Client: What is the target, and where does the binder sit?

Consultant: It is a bacterial DUF6285 domain-containing protein. The site is mostly helical, with hydrophobic patches among charged side chains.

Client: The target sequence is MQDRPSAIELLEAAAQFVDREIVPNTEGARQFQSRVVANVMRIVAREIEMGERLMREEVDALAALLGHPRPHLHASEDVRREAMKLNEELSAKIRAGEADQGPFRARVFELTRRIVEDKLKIANPRYLEADLKLRQRAHS

My starting minibinder is SSIDEELGKLAFGYFIAYLALRKVAGKKKGKIEKMNPVIVEIMIQFIKENNLKKEDIIEMIKEEGFDPSEIDLSFIDELFEEIQ

Co-folded model of the target and the binder:
Amino acid sequence: MQDRPSAIELLEAAAQFVDREIVPNTEGARQFQSRVVANVMRIVAREIEMGERLMREEVDALAALLGHPRPHLHASEDVRREAMKLNEELSAKIRAGEADQGPFRARVFELTRRIVEDKLKIANPRYLEADLKLRQRAHS
Amino acid sequence: SSIDEELGKLAFGYFIAYLALRKVAGKKKGKIEKMNPVIVEIMIQFIKENNLKKEDIIEMIKEEGFDPSEIDLSFIDELFEEIQ
Repeated sequence: MQDRPSAIELLEAAAQFVDREIVPNTEGARQFQSRVVANVMRIVAREIEMGERLMREEVDALAALLGHPRPHLHASEDVRREAMKLNEELSAKIRAGEADQGPFRARVFELTRRIVEDKLKIANPRYLEADLKLRQRAHS
Repeated sequence: SSIDEELGKLAFGYFIAYLALRKVAGKKKGKIEKMNPVIVEIMIQFIKENNLKKEDIIEMIKEEGFDPSEIDLSFIDELFEEIQ
């Protein structure tokens, strides 16, 4: 592992500087754009932290759902390519109506929900947390 | 309760985030790159099952605290074209 501070720690520090020092000293469009810059830095930090692990988990789960042998891919680019291929295959099956009912529908939607939640962990974790709290209150 | 409703809301949250990132990245020449095709299909199903129109999607975006100017609205047009 690299020396400290890590790329993740540097991005978080830069985002925090923008939020604490730039945003309150700007206004209008520039203030909005400054918030966007901080948010993009945090998204990239989360992508570095968890993106590859989540993509490998996605590939494994999609392969299993679609009846393929578990892939053993070392290079990150190969994993990304395989994820795209498997998502295209599943999308075609959904479009063809194969997930309209029955046990396969349940498996597809359960897996797709997990994949979307994982994407939200990177892209907008606050949205995911708010949705989870709302669902928990609905069940109490 | 409908599991499609819960999945639809999650997919919608990612959809907004994706459109906002496309806006930040700016326009690219040529065709607009597609979002994850599974999520697109789930969004189509969500729209059809709830009889949503373009204005409903924009209102949902506002309800989540986004200004429509912060996101790439052209993809919404493409999504509804695929439904027809």

Consultant: Binder helix 1 runs along target F109, R113, L120 and Y127, while helix 2 meets target N87 to R95, T112 and V116. Every structure and outcome here is computed rather than measured. Each round makes replacements in the parent, the best binder so far.

Client: How does V38F/E49A look for binding?

Consultant: Poor; predicted binding deteriorates sharply. In helix 2, F38 reaches target I94 and I115 but leaves S91, and binder N36 loses its hydrogen bond to target N87. The ring may be too bulky, though E49A, with no steady contact before or after, could contribute.

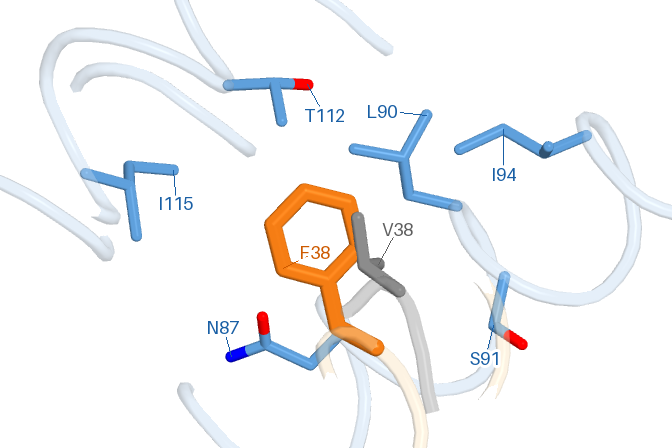
V38F beside target N87, S91, I94 and I115, with the old side chain gray, the new orange and target residues blue. Each close-up shows one of several predicted models, with close polar atoms joined by dashes; the text follows the consensus of the predictions, so the two can differ.

Client: Is Y14P/P37L predicted to be the better binder?

Consultant: No, predicted far worse. The parent's Y14 rests on target K119, L120 and A123, and its P37 on target N87, E88 and S91. The variant cannot be placed reliably; proline plausibly disrupts helix 1.

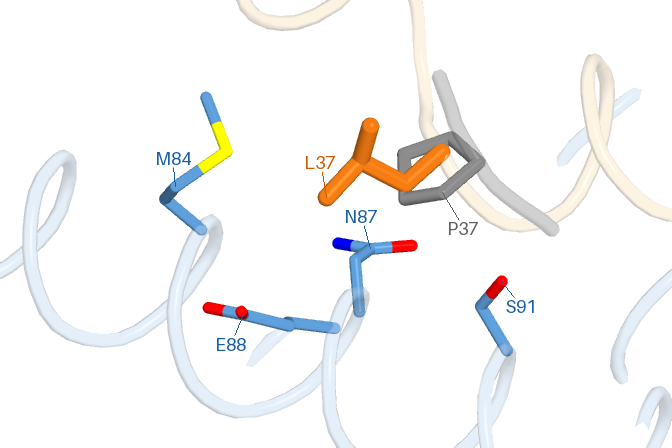
P37L beside target N87, E88 and S91.

Client: Choose one label for G13R/E49Q/E64T: beneficial, detrimental, or neutral.

Consultant: Neutral, as predicted, so the parent stays. Binder R13 meets target Y127, which glycine only grazed, while T64 in helix 3 largely withdraws from it, perhaps an even trade. Binder position 49 still lacks a steady partner.

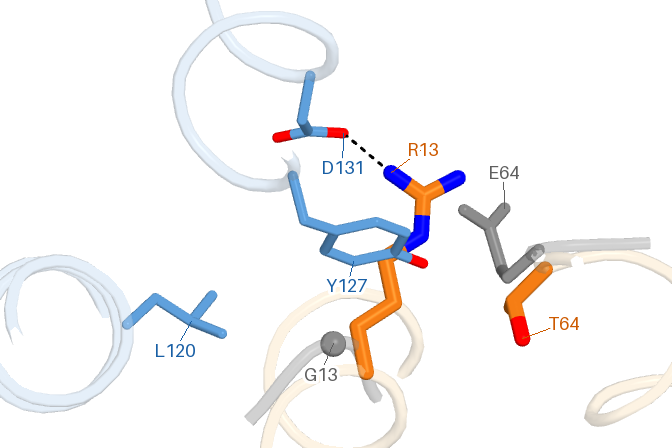
G13R/E64T beside target L120, Y127 and D131.

Client: How does Y14D/V38Y/E64N look?

Consultant: Poor, with a large predicted loss. Binder D14 gives up target A123, N64 stays on target Y127, and Y38 adds target L62 and I115. A second aromatic at 38 fares badly despite extra contacts, suggesting limited room, though neither is tried alone.

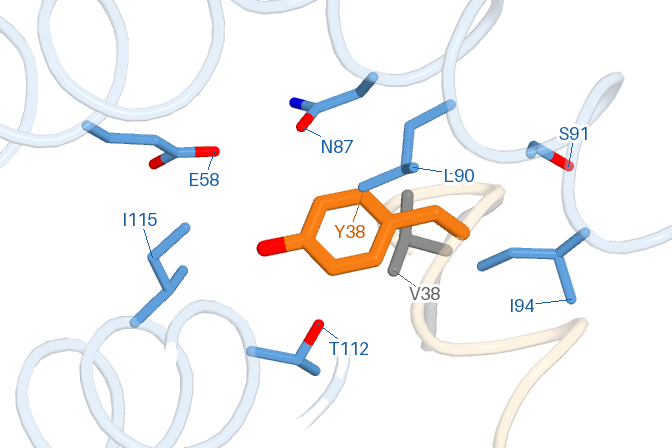
V38Y beside target N87, L90, T112 and I115.

Client: Is Y14W/A17I/E41D predicted to bind better?

Consultant: No, predicted much worse. Binder W14 loses target A123, while I17 settles against target A123 and N124. The shorter D41 keeps the salt bridge to target R95 and hydrogen-bonds to S91, but leaves I94. The blame cannot be divided.

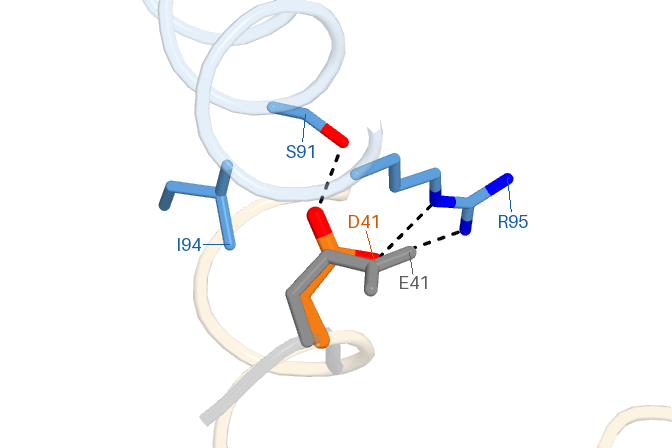
E41D beside target S91, I94 and R95.

Client: Is Y14F/E41G beneficial, detrimental, or neutral?

Consultant: Strongly detrimental in the prediction, with no dependable bound arrangement. Binder F14 lacks tyrosine's hydroxyl, and G41 lacks the acid that paired with target R95. Glycine may also loosen helix 2.

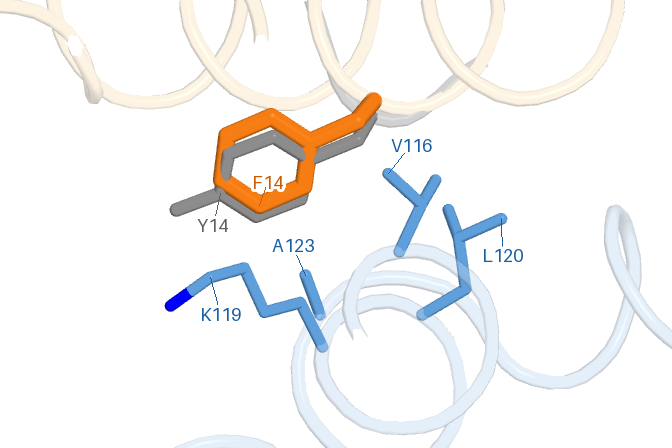
Y14F beside target K119, L120 and A123.

Client: How does A11L/E41D/I42V look for binding?

Consultant: Promising: predicted binding improves, and this becomes the parent. Binder V42 touches target F109 as well as T112. D41 holds target S91, I94 and R95, while L11, like alanine, only skims the target. Binder Q45 gains a hydrogen bond to target A99's backbone, and binder E49 a salt bridge to target R105. Shorter side chains may seat helix 2 better, but no replacement earns sole credit.

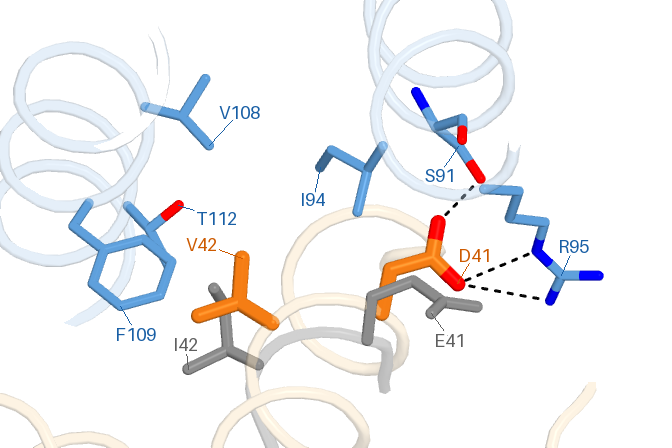
E41D/I42V beside target S91, R95, F109 and T112.

Client: Is Q45R/F66H predicted to beat that parent?

Consultant: No, predicted comparable. Binder R45 swaps the bond to target A99 for a salt bridge to D100, possibly offset by repulsion from target R105. In a binder loop, H66 loses a marginal contact with target N124.

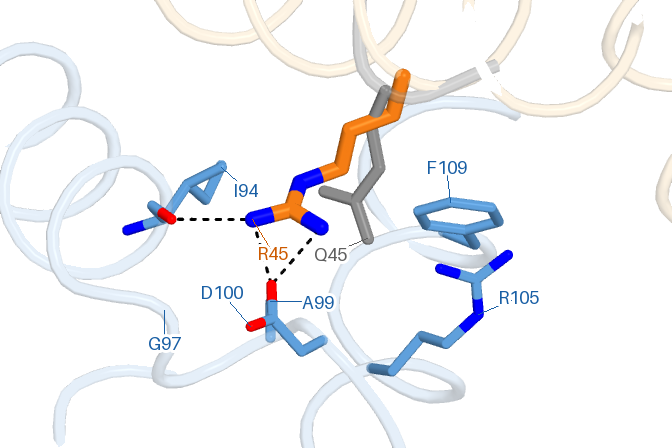
Q45R beside target A99, D100 and R105.

Client: Which label fits K23P/E64Q?

Consultant: Neutral, by prediction. Binder position 23, previously without a steady contact, now meets target F32, and Q64 leans more fully on target Y127. Binder L7 loses target T112, perhaps cancelling those gains.

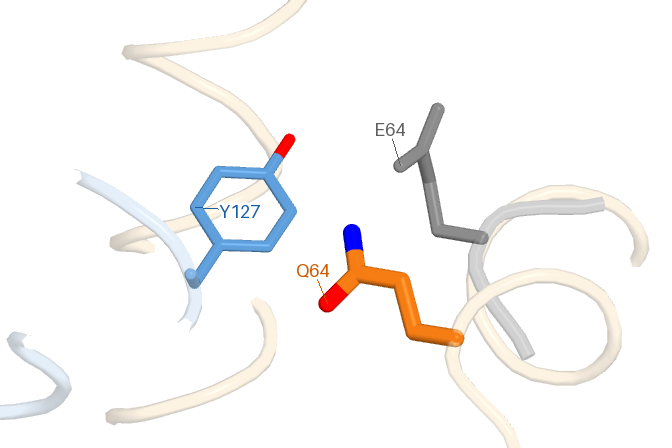
E64Q beside target Y127.

Client: How does E6R/Y14D/E64M look?

Consultant: Unremarkable, with predicted binding about unchanged. In helix 1, R6 trades a hydrogen bond to target H139 for salt bridges to E117 and D131. Binder D14 pairs with target K119 but leaves L120 and A123, and M64 rests on target Y127. Gains may be masking losses.

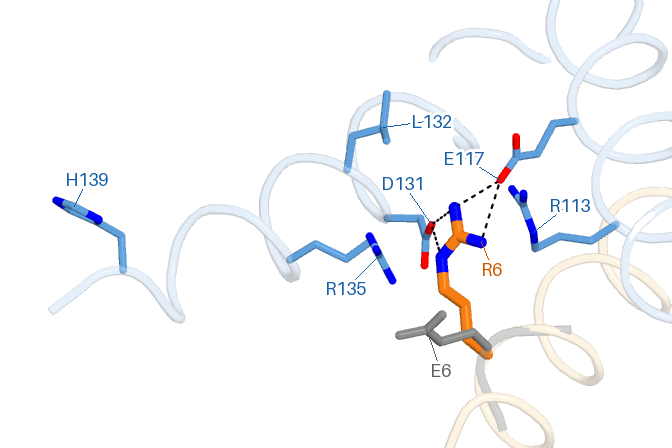
E6R beside target E117, D131, R135 and H139.

Client: Is Y14I/N36Y/V42N predicted to be the better binder?

Consultant: No, predicted far worse, and its placement is uncertain. The parent's loop residue N36 hydrogen-bonds to target N87, and its V42 covers target F109 and T112. A bulky Y36 and polar N42 could spoil both, while I14 removes the ring lying on target L120.

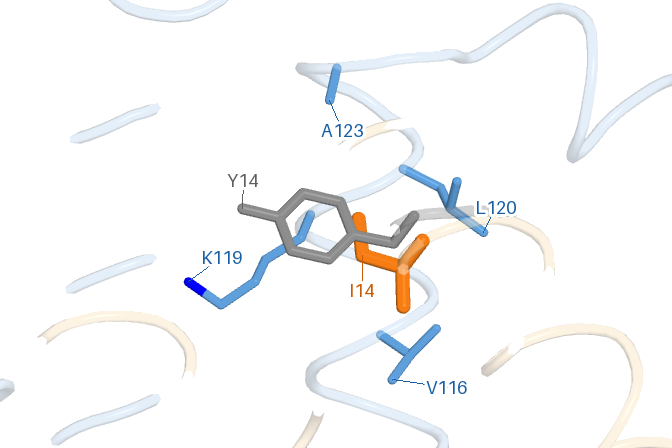
Y14I beside target V116, K119 and L120.

Client: Choose a label for G13A/D41E.

Consultant: Neutral is the prediction. Binder A13 firms up glycine's faint contacts with target L120 and Y127. E41 loses the hydrogen bond to target S91 but keeps the R95 salt bridge, so either acid seems acceptable.

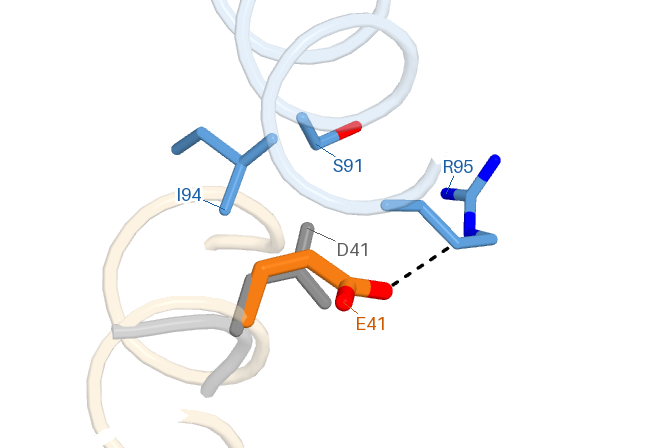
D41E beside target S91, I94 and R95.

Client: How does L11I/E64D look for binding?

Consultant: Unremarkable; expected binding holds level. Binder I11 sits more closely on target V116. D64 gains a hydrogen bond to target Y127 but approaches the like-charged D131, which may cancel the benefit.

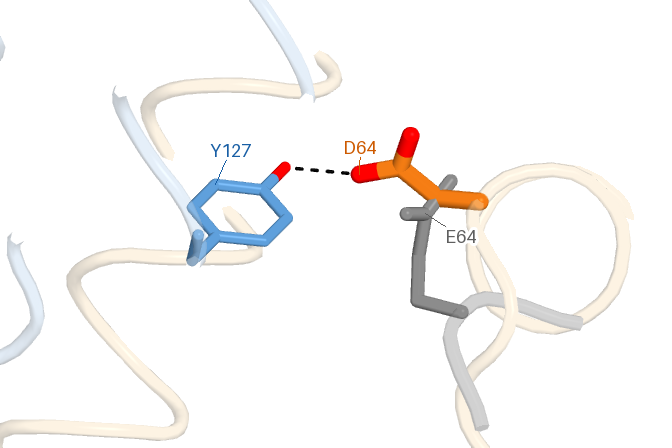
E64D beside target Y127.

Client: Is I3V/Q45L predicted to bind better?

Consultant: No, predicted comparable. Binder position 3 hardly reaches the target either way. L45 stays on target F109 without the hydrogen bond to A99, suggesting that bond is dispensable.

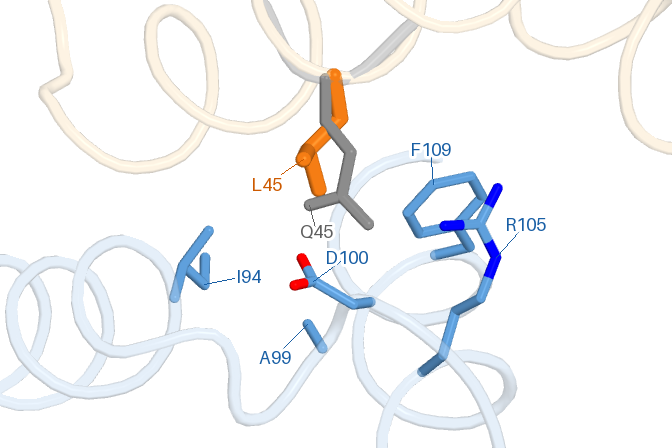
Q45L beside target A99 and F109.

Client: Is P37T/D41W/F66L beneficial, detrimental, or neutral?

Consultant: Detrimental, as modelled. Binder W41 reaches target A99 and F109 but sacrifices the polar links to S91 and R95. T37 leaves target N87 and only brushes S91, and L66 has no steady contact. Added hydrophobic contact apparently cannot repay these losses.

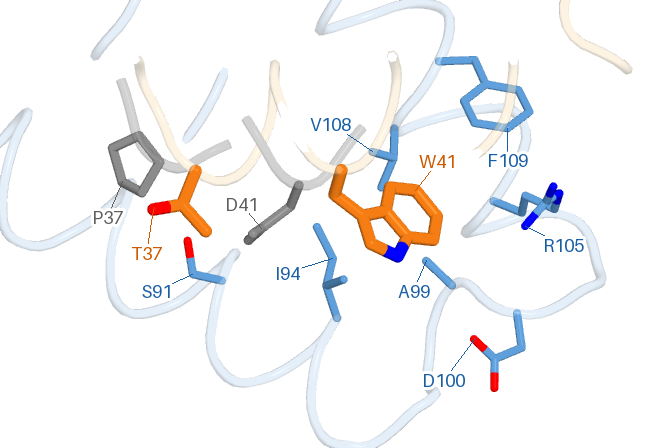
P37T/D41W beside target S91, I94, A99 and F109.

Client: How does E6R/I39F look?

Consultant: Promising: predicted binding improves, making this the parent. In helix 2, F39 keeps isoleucine's contacts with target I115, V116 and K119 and adds T112. R6 again bridges to target E117 and D131, despite nearby R113 and R135. Binder L10, L11 and Y14 close onto target V116, though binder N36 loses its hydrogen bond. The ring may fill this patch better, but E6R's earlier neutral round had other companions, so neither replacement is isolated.

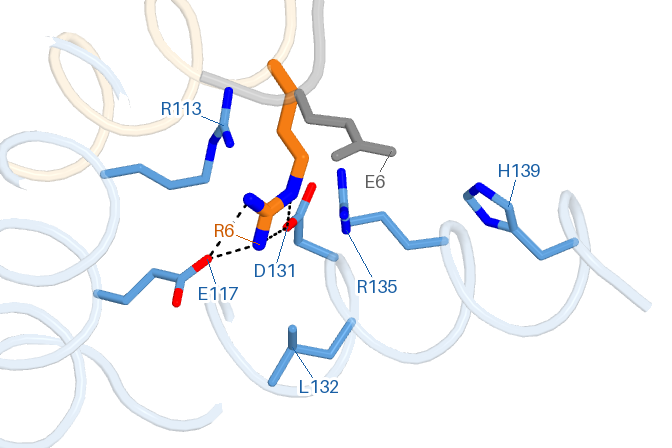
E6R beside target R113, E117, D131 and R135.

Client: Which design comes out best?

Consultant: The one carrying E6R/A11L/I39F/E41D/I42V, predicted to bind better than the start, with a confidently modelled interface: SSIDERLGKLLFGYFIAYLALRKVAGKKKGKIEKMNPVFVDVMIQFIKENNLKKEDIIEMIKEEGFDPSEIDLSFIDELFEEIQ

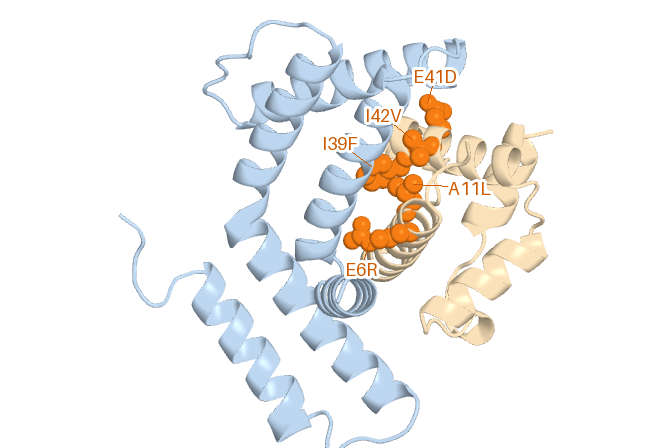
The final complex, with the target pale blue, the binder pale orange and side chains that differ from the start as orange spheres.

Client: What does this target want from a binder?

Consultant: The predictions favor a hydrophobic core of binder L7, L10, L11, Y14, F39 and V42 over target F109, T112, V116 and L120, with compact binder P37 and V38 against target N87 and S91. Around it, they favor complementary charges: an acid at binder 41 for target R95, and possibly binder E49 for target R105 and binder R6 for target E117 and D131. Binder positions 13, 45 and 64 appear tolerant.

Because replacements come in groups, the cautions are inferences: avoid aromatics at binder 38, proline at 14, a polar residue at 42, and losing either P37 or the acid at 41.